Biochemist: The target is the flagellar protein FliT from Enterobacteriaceae, with this sequence: METEVLRSQILELLAAMNKALDEQRWRKLPALHQRLMVVFEQYRAQETSETMLCELKETLRNGFQQIIECRQHRLEVLQSLMENHREKKEGMLAYSMVSLVSEHR

The starting design is a minibinder of 73 residues: SKEEKKYVKLYRKLFLLKKKKIKSGFSQKDVEYIKSLKMTVASIGLAFDNPEKFKEELKKAEKEVDEEIKEEQ

Modelled complex:
């Protein structure tokens, strides 16, 4: 009973994190992350079924993995901006950065 | 273990990007994006066999990045 409630809360927190990322509301994630950690530790302490625990862990792993993979394209863009800034190719950099940032948002 | 190392490497990259943001001209929204993705990578550690070891590896990566930045000064 209580472990089912905790499991539901964890899944709701994962869904809320996905929604925040999709809506680009980055500031919501620290509080959601903190709540997820607290609830998961409570769940681990009370769940006696190793099968149920492993299923929840796998669900979390797959969910976060997909979030991370779907978001890596933007990370590659930011890395390019950082590397171009270090090279200090201002003329080429200005044209490249404006085109890359403004066109692919 | 291989998966864990992949996410430690990704976390390290995100931490480095955040630390160098001033020189890179990142917008505030880009900074918030980097922070949010870093937290998401930390969250996946809850699904690993030893979440505390993963957390320790993330802190080690942070220390290594801080040392690299200090050497660049």
């Amino acid at each position: 009973m209580e472990t089912e409630v905790l499991r539901s809360q964890i899944l709701e927190l994962l869904a809320a994190m996905n929604k925040a990322l999709d809506e680009q509301r980055w500031r919501k994630l620290p509080a959601l992350h903190q709540r997820l950690m607290v609830v998961f530790e409570q769940y681990r302490a009370q769940e006696t079924s190793e099968t149920m625990l492993c299923e929840l862990k796998e669900t979390l792993r797959n969910g976060f993995q997909q979030i991370i993979e779907c978001r890596q394209h933007r990370l590659e863009v930011l890395q390019s901006l950082m590397e171009n800034h270090r090279e200090k190719k201002e003329g080429m950099l200005a044209y490249s950065m404006v085109s890359l940032v403004s066109e692919h948002r | 273990s291989k998966e864990e190392k992949k996410y430690v490497k990704l976390y390290r990259k995100l931490f480095l990007l955040k630390k160098k943001k001033i020189k890179s001209g990142f917008s505030q929204k880009d900074v918030e994006y980097i922070k949010s993705l870093k937290m998401t990578v930390a969250s996946i550690g809850l699904a690993f066999d030893n979440p505390e070891k993963f957390k320790e590896e993330l802190k080690k990566a942070e220390k290594e990045v801080d040392e690299e930045i200090k050497e660049e000064q």

Where do the two meet?

Structural biologist: On a helical surface of FliT. The binder's second helix supplies most of the contacts, running from the target's W26, L29 and H33 past F64 and I68 toward M37 and F40. The binder's first helix lies along the target's I68, L75 and M82. The site is largely hydrophobic, bordered by basic target residues such as R27, K57, R61 and R74. The structures and all effects on binding are computed, judged from a predicted interface and not measured.

Biochemist: Let's compare each candidate with the best so far, and call that the working design. What does S36F do?

Structural biologist: It is predicted to diminish binding. The binder's S36, in the second helix, rests against the target's W26 and L29. Phenylalanine keeps L29 and reaches M17, L21 and I67, but leaves W26. Distant contacts also disappear, including a backbone hydrogen bond from binder K23 to target H85. The ring may fit only by disturbing how the binder sits, so the working design keeps serine.

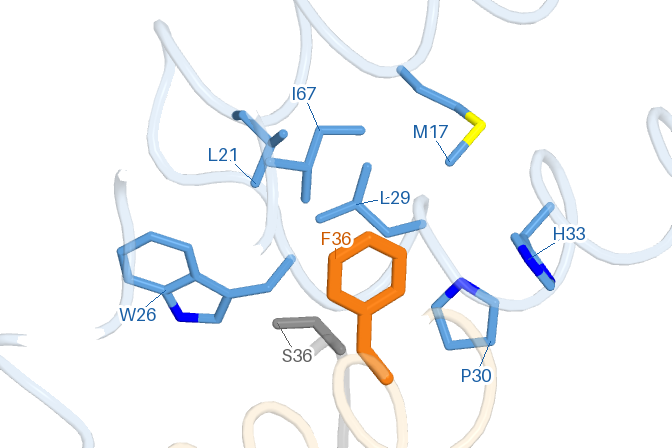
S36F, with the old side chain in gray, the new one in orange and target residues, including M17, L21, W26, L29 and I67, in blue. Throughout, dashed lines are the polar contacts of just the one model drawn; a bond that most other predictions lack is treated as absent in the text.

Biochemist: What about M39I, in the same helix?

Structural biologist: The modelled interface improves. Methionine touches only the target's H33, whereas isoleucine also meets L29 and P30. Its compact, branched shape probably suits this nonpolar patch better than a long, flexible chain does. The gain comes despite a lost salt bridge between binder E32 and target R27, and M39I enters the working design.

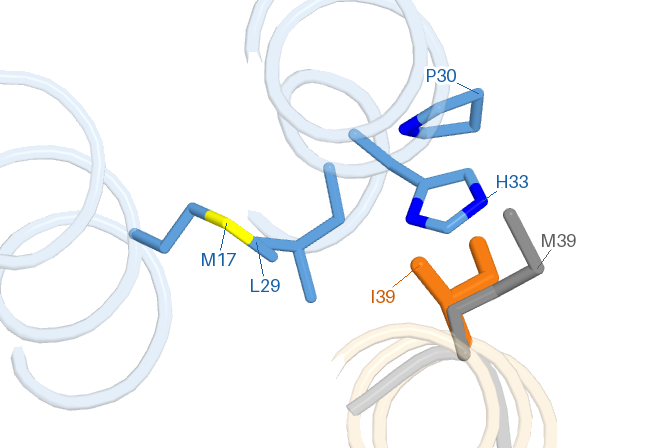
M39I beside the target's M17, L29, P30 and H33.

Biochemist: How does L14Q fare, in the first helix?

Structural biologist: Predicted affinity is far lower. The binder's L14 lies against the target's L75, and with glutamine the binder can't be placed reliably, so there are no new contacts to interpret. A polar amide is presumably a poor replacement in a hydrophobic pairing of leucines. L14 stays.

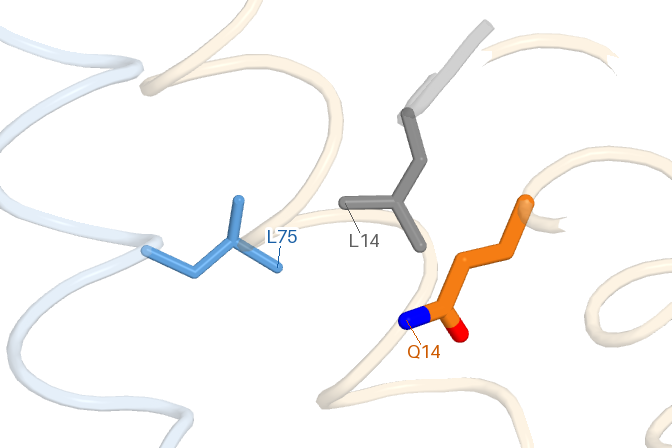
L14Q laid onto the earlier design's pose, next to the target's L75.

Biochemist: And Y33F, in the second helix?

Structural biologist: That candidate is predicted to bind more tightly. Tyrosine sits among the target's W26, R71, R74 and L78 and hydrogen bonds to the backbone of R71. Phenylalanine gives up that bond but keeps the same neighbours. I infer that the ring is what counts here, and that the bond doesn't repay the cost of taking the hydroxyl out of water. Y33F joins M39I in the working design.

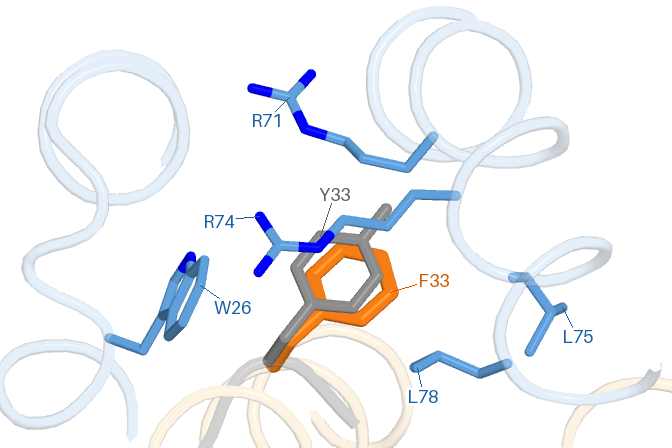
Y33F among the target's W26, R71, R74, L75 and L78.

Biochemist: What happens with D49E?

Structural biologist: Predicted binding is about the same. This position is in the loop after the second helix, and either acid only grazes the target's K57. Lengthening the side chain preserves the charge and gains no partner. Binder L17 loses touch with target Q79, at no evident cost. The working design retains D49.

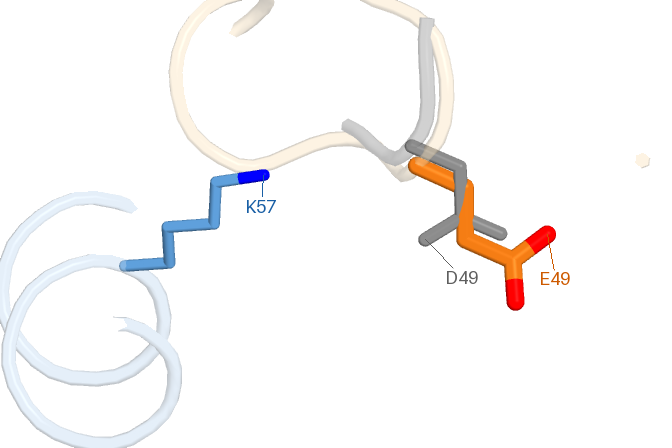
D49E near the target's K57.

Biochemist: What does L37Y do?

Structural biologist: The modelled interface deteriorates sharply. The binder's L37, midway along the second helix, nestles against the target's I68, R71 and L75. Tyrosine keeps I68 and L75 but loses R71, and the binder shifts. New contacts appear, from binder I22 to target H85 and binder I44 to target I68, without making up the difference. The space seems sized for leucine, with little room for a long ring with a polar tip, so L37 remains.

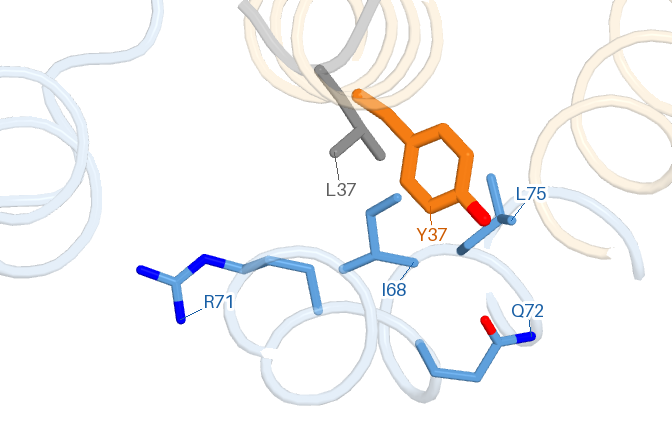
L37Y with the target's I68, R71, Q72 and L75.

Biochemist: And L46P, near the end of that helix?

Structural biologist: Predicted affinity is essentially unchanged. Leucine contacts the target's L36, M37 and F40, and proline still reaches M37 and F40. Other contacts reshuffle: target Q65, for instance, loses binder I44 but gains a hydrogen bond from binder E3. Proline usually disrupts a helix, but it may be tolerated this close to the end. The substitution isn't carried forward.

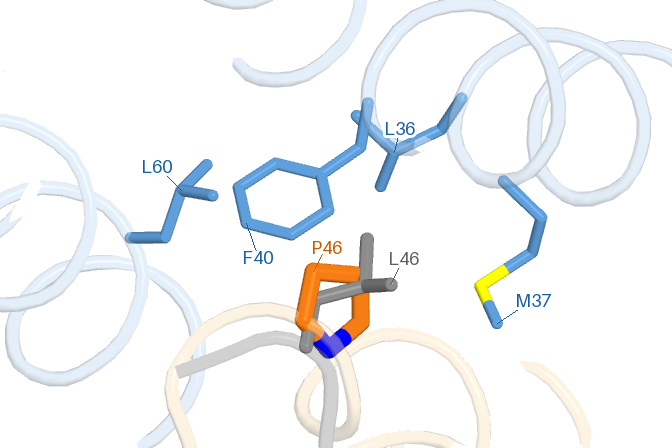
L46P facing the target's L36, M37, F40 and L60.

Biochemist: How about L46F?

Structural biologist: It is predicted to bind much more weakly. Of leucine's partners on the target, phenylalanine keeps only M37. Nearby, binder I44 parts from target R61, and binder A47 from target K57. Since proline also gives up target L36 without harm, the likelier problem is a bulky ring that misses F40 and unsettles this end of the helix. The working design keeps L46.

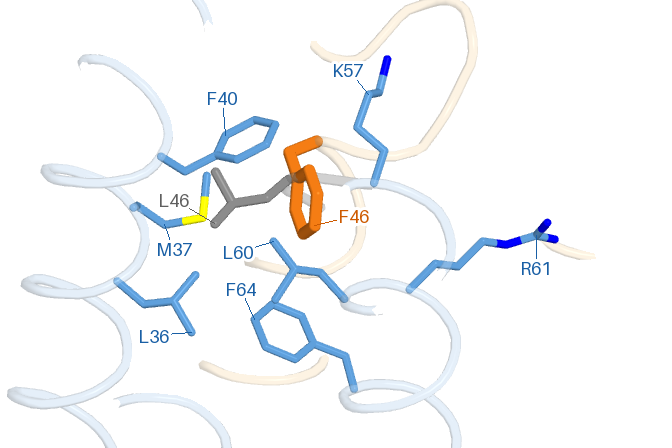
L46F with target residues including L36, M37, F40, K57 and R61.

Biochemist: What comes of K35N?

Structural biologist: It is predicted to boost binding. Lysine at this second-helix position has no consistent partner on the target, and asparagine merely brushes the target's P30, so the contacts don't explain the result. Removing a positive charge near a site rich in basic residues might help, but that is conjecture. The working design now carries M39I+Y33F+K35N.

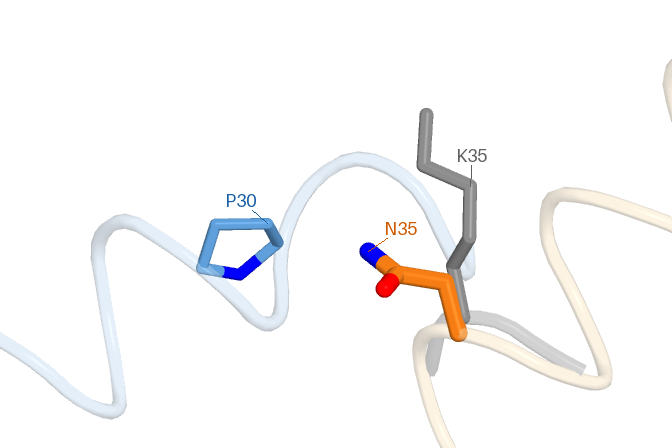
K35N near the target's P30.

Biochemist: What about F26I, in the loop between the first and second helices?

Structural biologist: The modelled interface holds about level. Phenylalanine leans on the target's L81, while isoleucine leans on M82. Binder K20 loses its own contact with that methionine, and binder K13 gains a hydrogen bond to target Q79. It looks like an even exchange, and F26 stays.

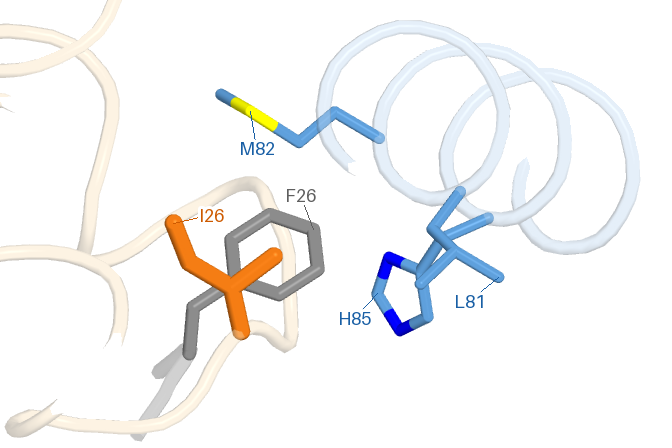
F26I beside the target's L81, M82 and H85.

Biochemist: How does A47L compare?

Structural biologist: Predicted affinity is lower. Alanine, at the end of the second helix, fits against the target's K57 and R61. Leucine reaches F40, L60, R61 and F64 and adds a backbone hydrogen bond to R61. Some contacts form elsewhere too, but binder E3 loses its salt bridge to target R61, and binder I39 leaves target L29. The extra bulk apparently rearranges the interface at a net cost, so alanine is kept.

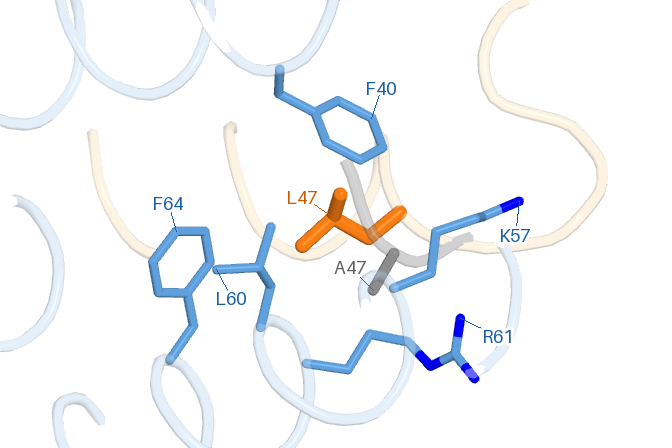
A47L among the target's F40, K57, L60, R61 and F64.

Biochemist: And L14R?

Structural biologist: It is predicted to diminish binding greatly. As with glutamine, no trustworthy arrangement of the complex emerges once the leucine facing the target's L75 is replaced. Arginine has a nonpolar stem, but it ends in a charge that is costly to bury. Together, the two substitutions suggest that this position needs a hydrophobic side chain, and the working design holds on to L14.

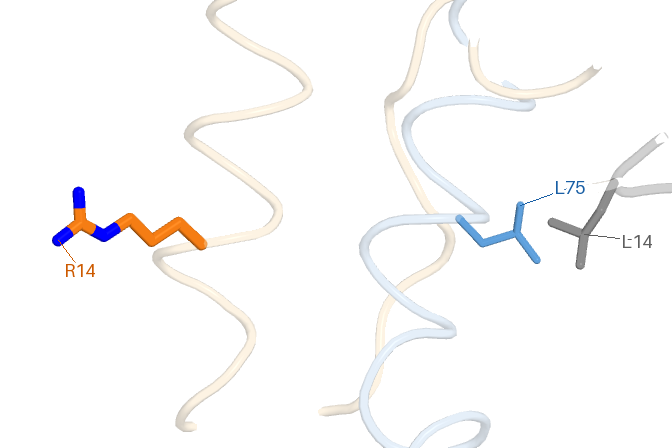
L14R laid onto the earlier design's pose, with the target's L75.

Biochemist: What is the effect of K20E, in the first helix?

Structural biologist: Predicted binding hardly moves. Lysine lies against the target's M82, close to the positive charge of R86. Glutamate removes that pairing of like charges but only skims M82. The two effects may cancel, or both may be small at this edge of the site. K20 remains.

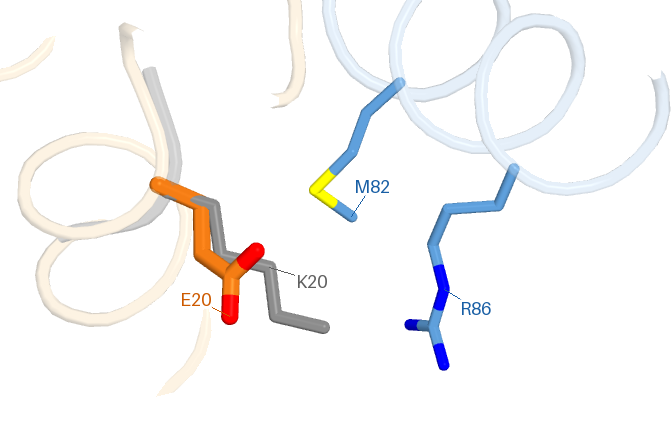
K20E near the target's M82 and R86.

Biochemist: What about A47Y?

Structural biologist: The candidate is predicted to bind far more weakly. Where alanine meets the target's K57 and R61, tyrosine spreads across F40, K57, L60 and F64, with a backbone hydrogen bond to R61. Despite some gains elsewhere, binder I39 loses target L29, binder L46 loses target L36, and binder E3 no longer presses against target R61. The penalty grows from leucine to tyrosine, which suggests that the helix needs a small residue here to seat properly. A47 stays.

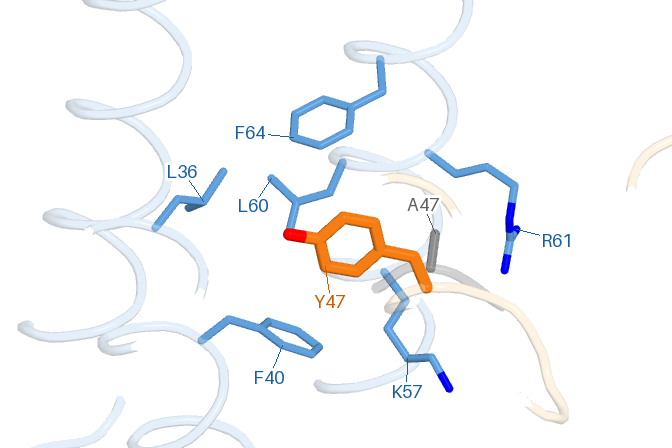
A47Y with the target's L36, F40, K57, L60, R61 and F64.

Biochemist: How does S43I do?

Structural biologist: The modelled interface deteriorates. The binder's S43, in the second helix, hydrogen bonds to the target's H33 and touches F64. Isoleucine contacts both and adds L36, but it has no hydroxyl to make the bond. Binder L17 also loses target Q79. A small polar group seems to serve this histidine better than extra hydrophobic surface does, so serine is retained.

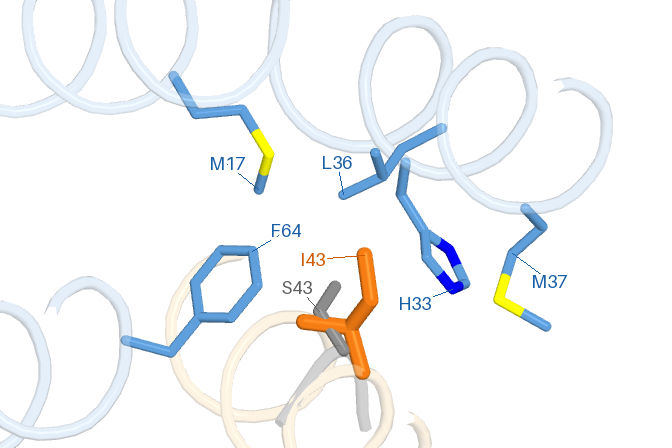
S43I beside target residues including H33, L36 and F64.

Biochemist: And F26L?

Structural biologist: Predicted affinity is much the same. Like isoleucine, leucine trades the target's L81 for M82, while binder K20 loses its contact with that methionine. This loop position appears to accept hydrophobic side chains of several shapes. The working design keeps phenylalanine.

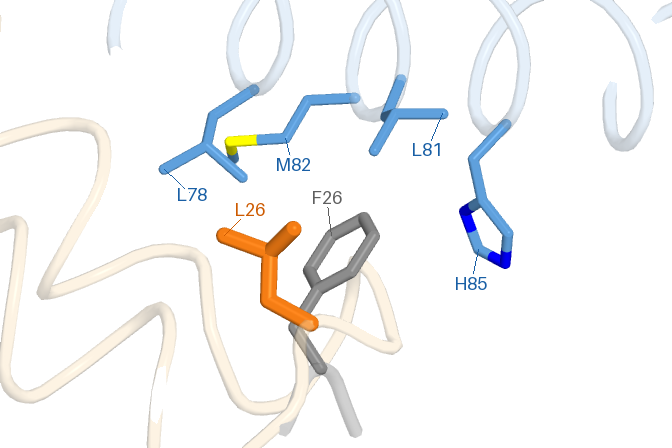
F26L with the target's L78, L81, M82 and H85.

Biochemist: What does K20R do?

Structural biologist: It makes no appreciable difference to predicted binding. Arginine, like lysine, rests on the target's M82 with its positive charge near R86. With glutamate also tolerated, charge at this position seems to matter little. K20 is left as it is.

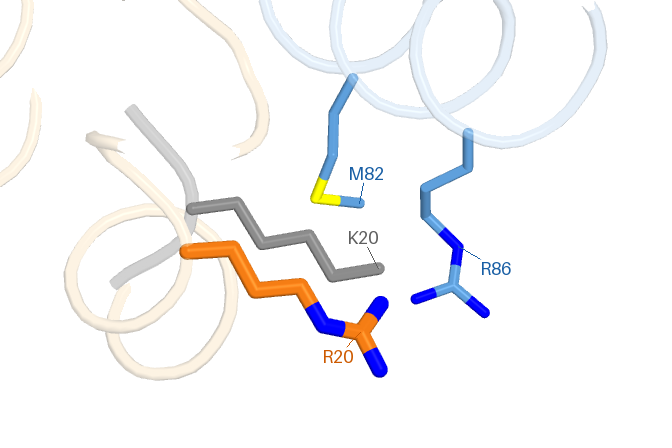
K20R next to the target's M82 and R86.

Biochemist: What happens with S43P?

Structural biologist: Predicted affinity is much lower. Proline still touches the target's H33 and F64 but, like isoleucine, loses serine's hydrogen bond. Binder I44 also comes away from target R61 and Q65, and binder L46 from target L36. Gains elsewhere, such as a salt bridge from binder D30 to target R74, don't compensate. This proline is a turn deeper into the helix than the one in L46P, so it probably adds backbone distortion to the loss of the bond. S43 stays.

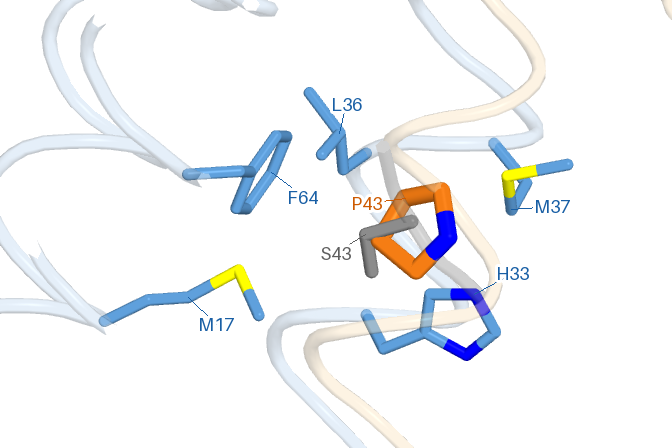
S43P among the target's M17, H33, L36, M37 and F64.

Biochemist: Which design ranks best overall?

Structural biologist: The one with Y33F+K35N+M39I, which is predicted to bind far more tightly than the starting design and has a confidently modelled interface. Its sequence is: SKEEKKYVKLYRKLFLLKKKKIKSGFSQKDVEFINSLKITVASIGLAFDNPEKFKEELKKAEKEVDEEIKEEQ

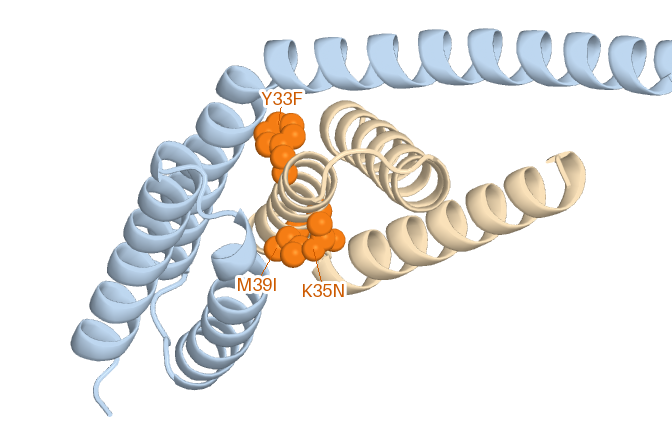
The whole final complex, with the target in pale blue, the binder in pale orange and the side chains that differ from the start as orange spheres.

Biochemist: So what does FliT want from a binder?

Structural biologist: The predictions favor a hydrophobic face with closely matched side-chain sizes. On the binder, that means leucine at 14 against target L75, leucine at 37 against target I68, R71 and L75, phenylalanine at 33 among target W26, R71, R74 and L78, and isoleucine at 39 against target L29, P30 and H33. Binder T40, V41 and I44 extend that face over target F64 and I68, though no candidate varies them.

They also favor small residues at binder positions 36, 43 and 47, with serine at 43 hydrogen bonding to target H33. Asparagine is preferred to lysine at 35, for unclear reasons. The binder's peripheral positions 20, 26 and 49 tolerate the substitutions tried, and 46 accepts leucine or proline.

They disfavor polar or charged residues at 14, aromatic rings at 36, 37 and 46, bulk at 47, and isoleucine or proline at 43. In these models, a larger side chain that reaches more of FliT often does so at the expense of the overall fit.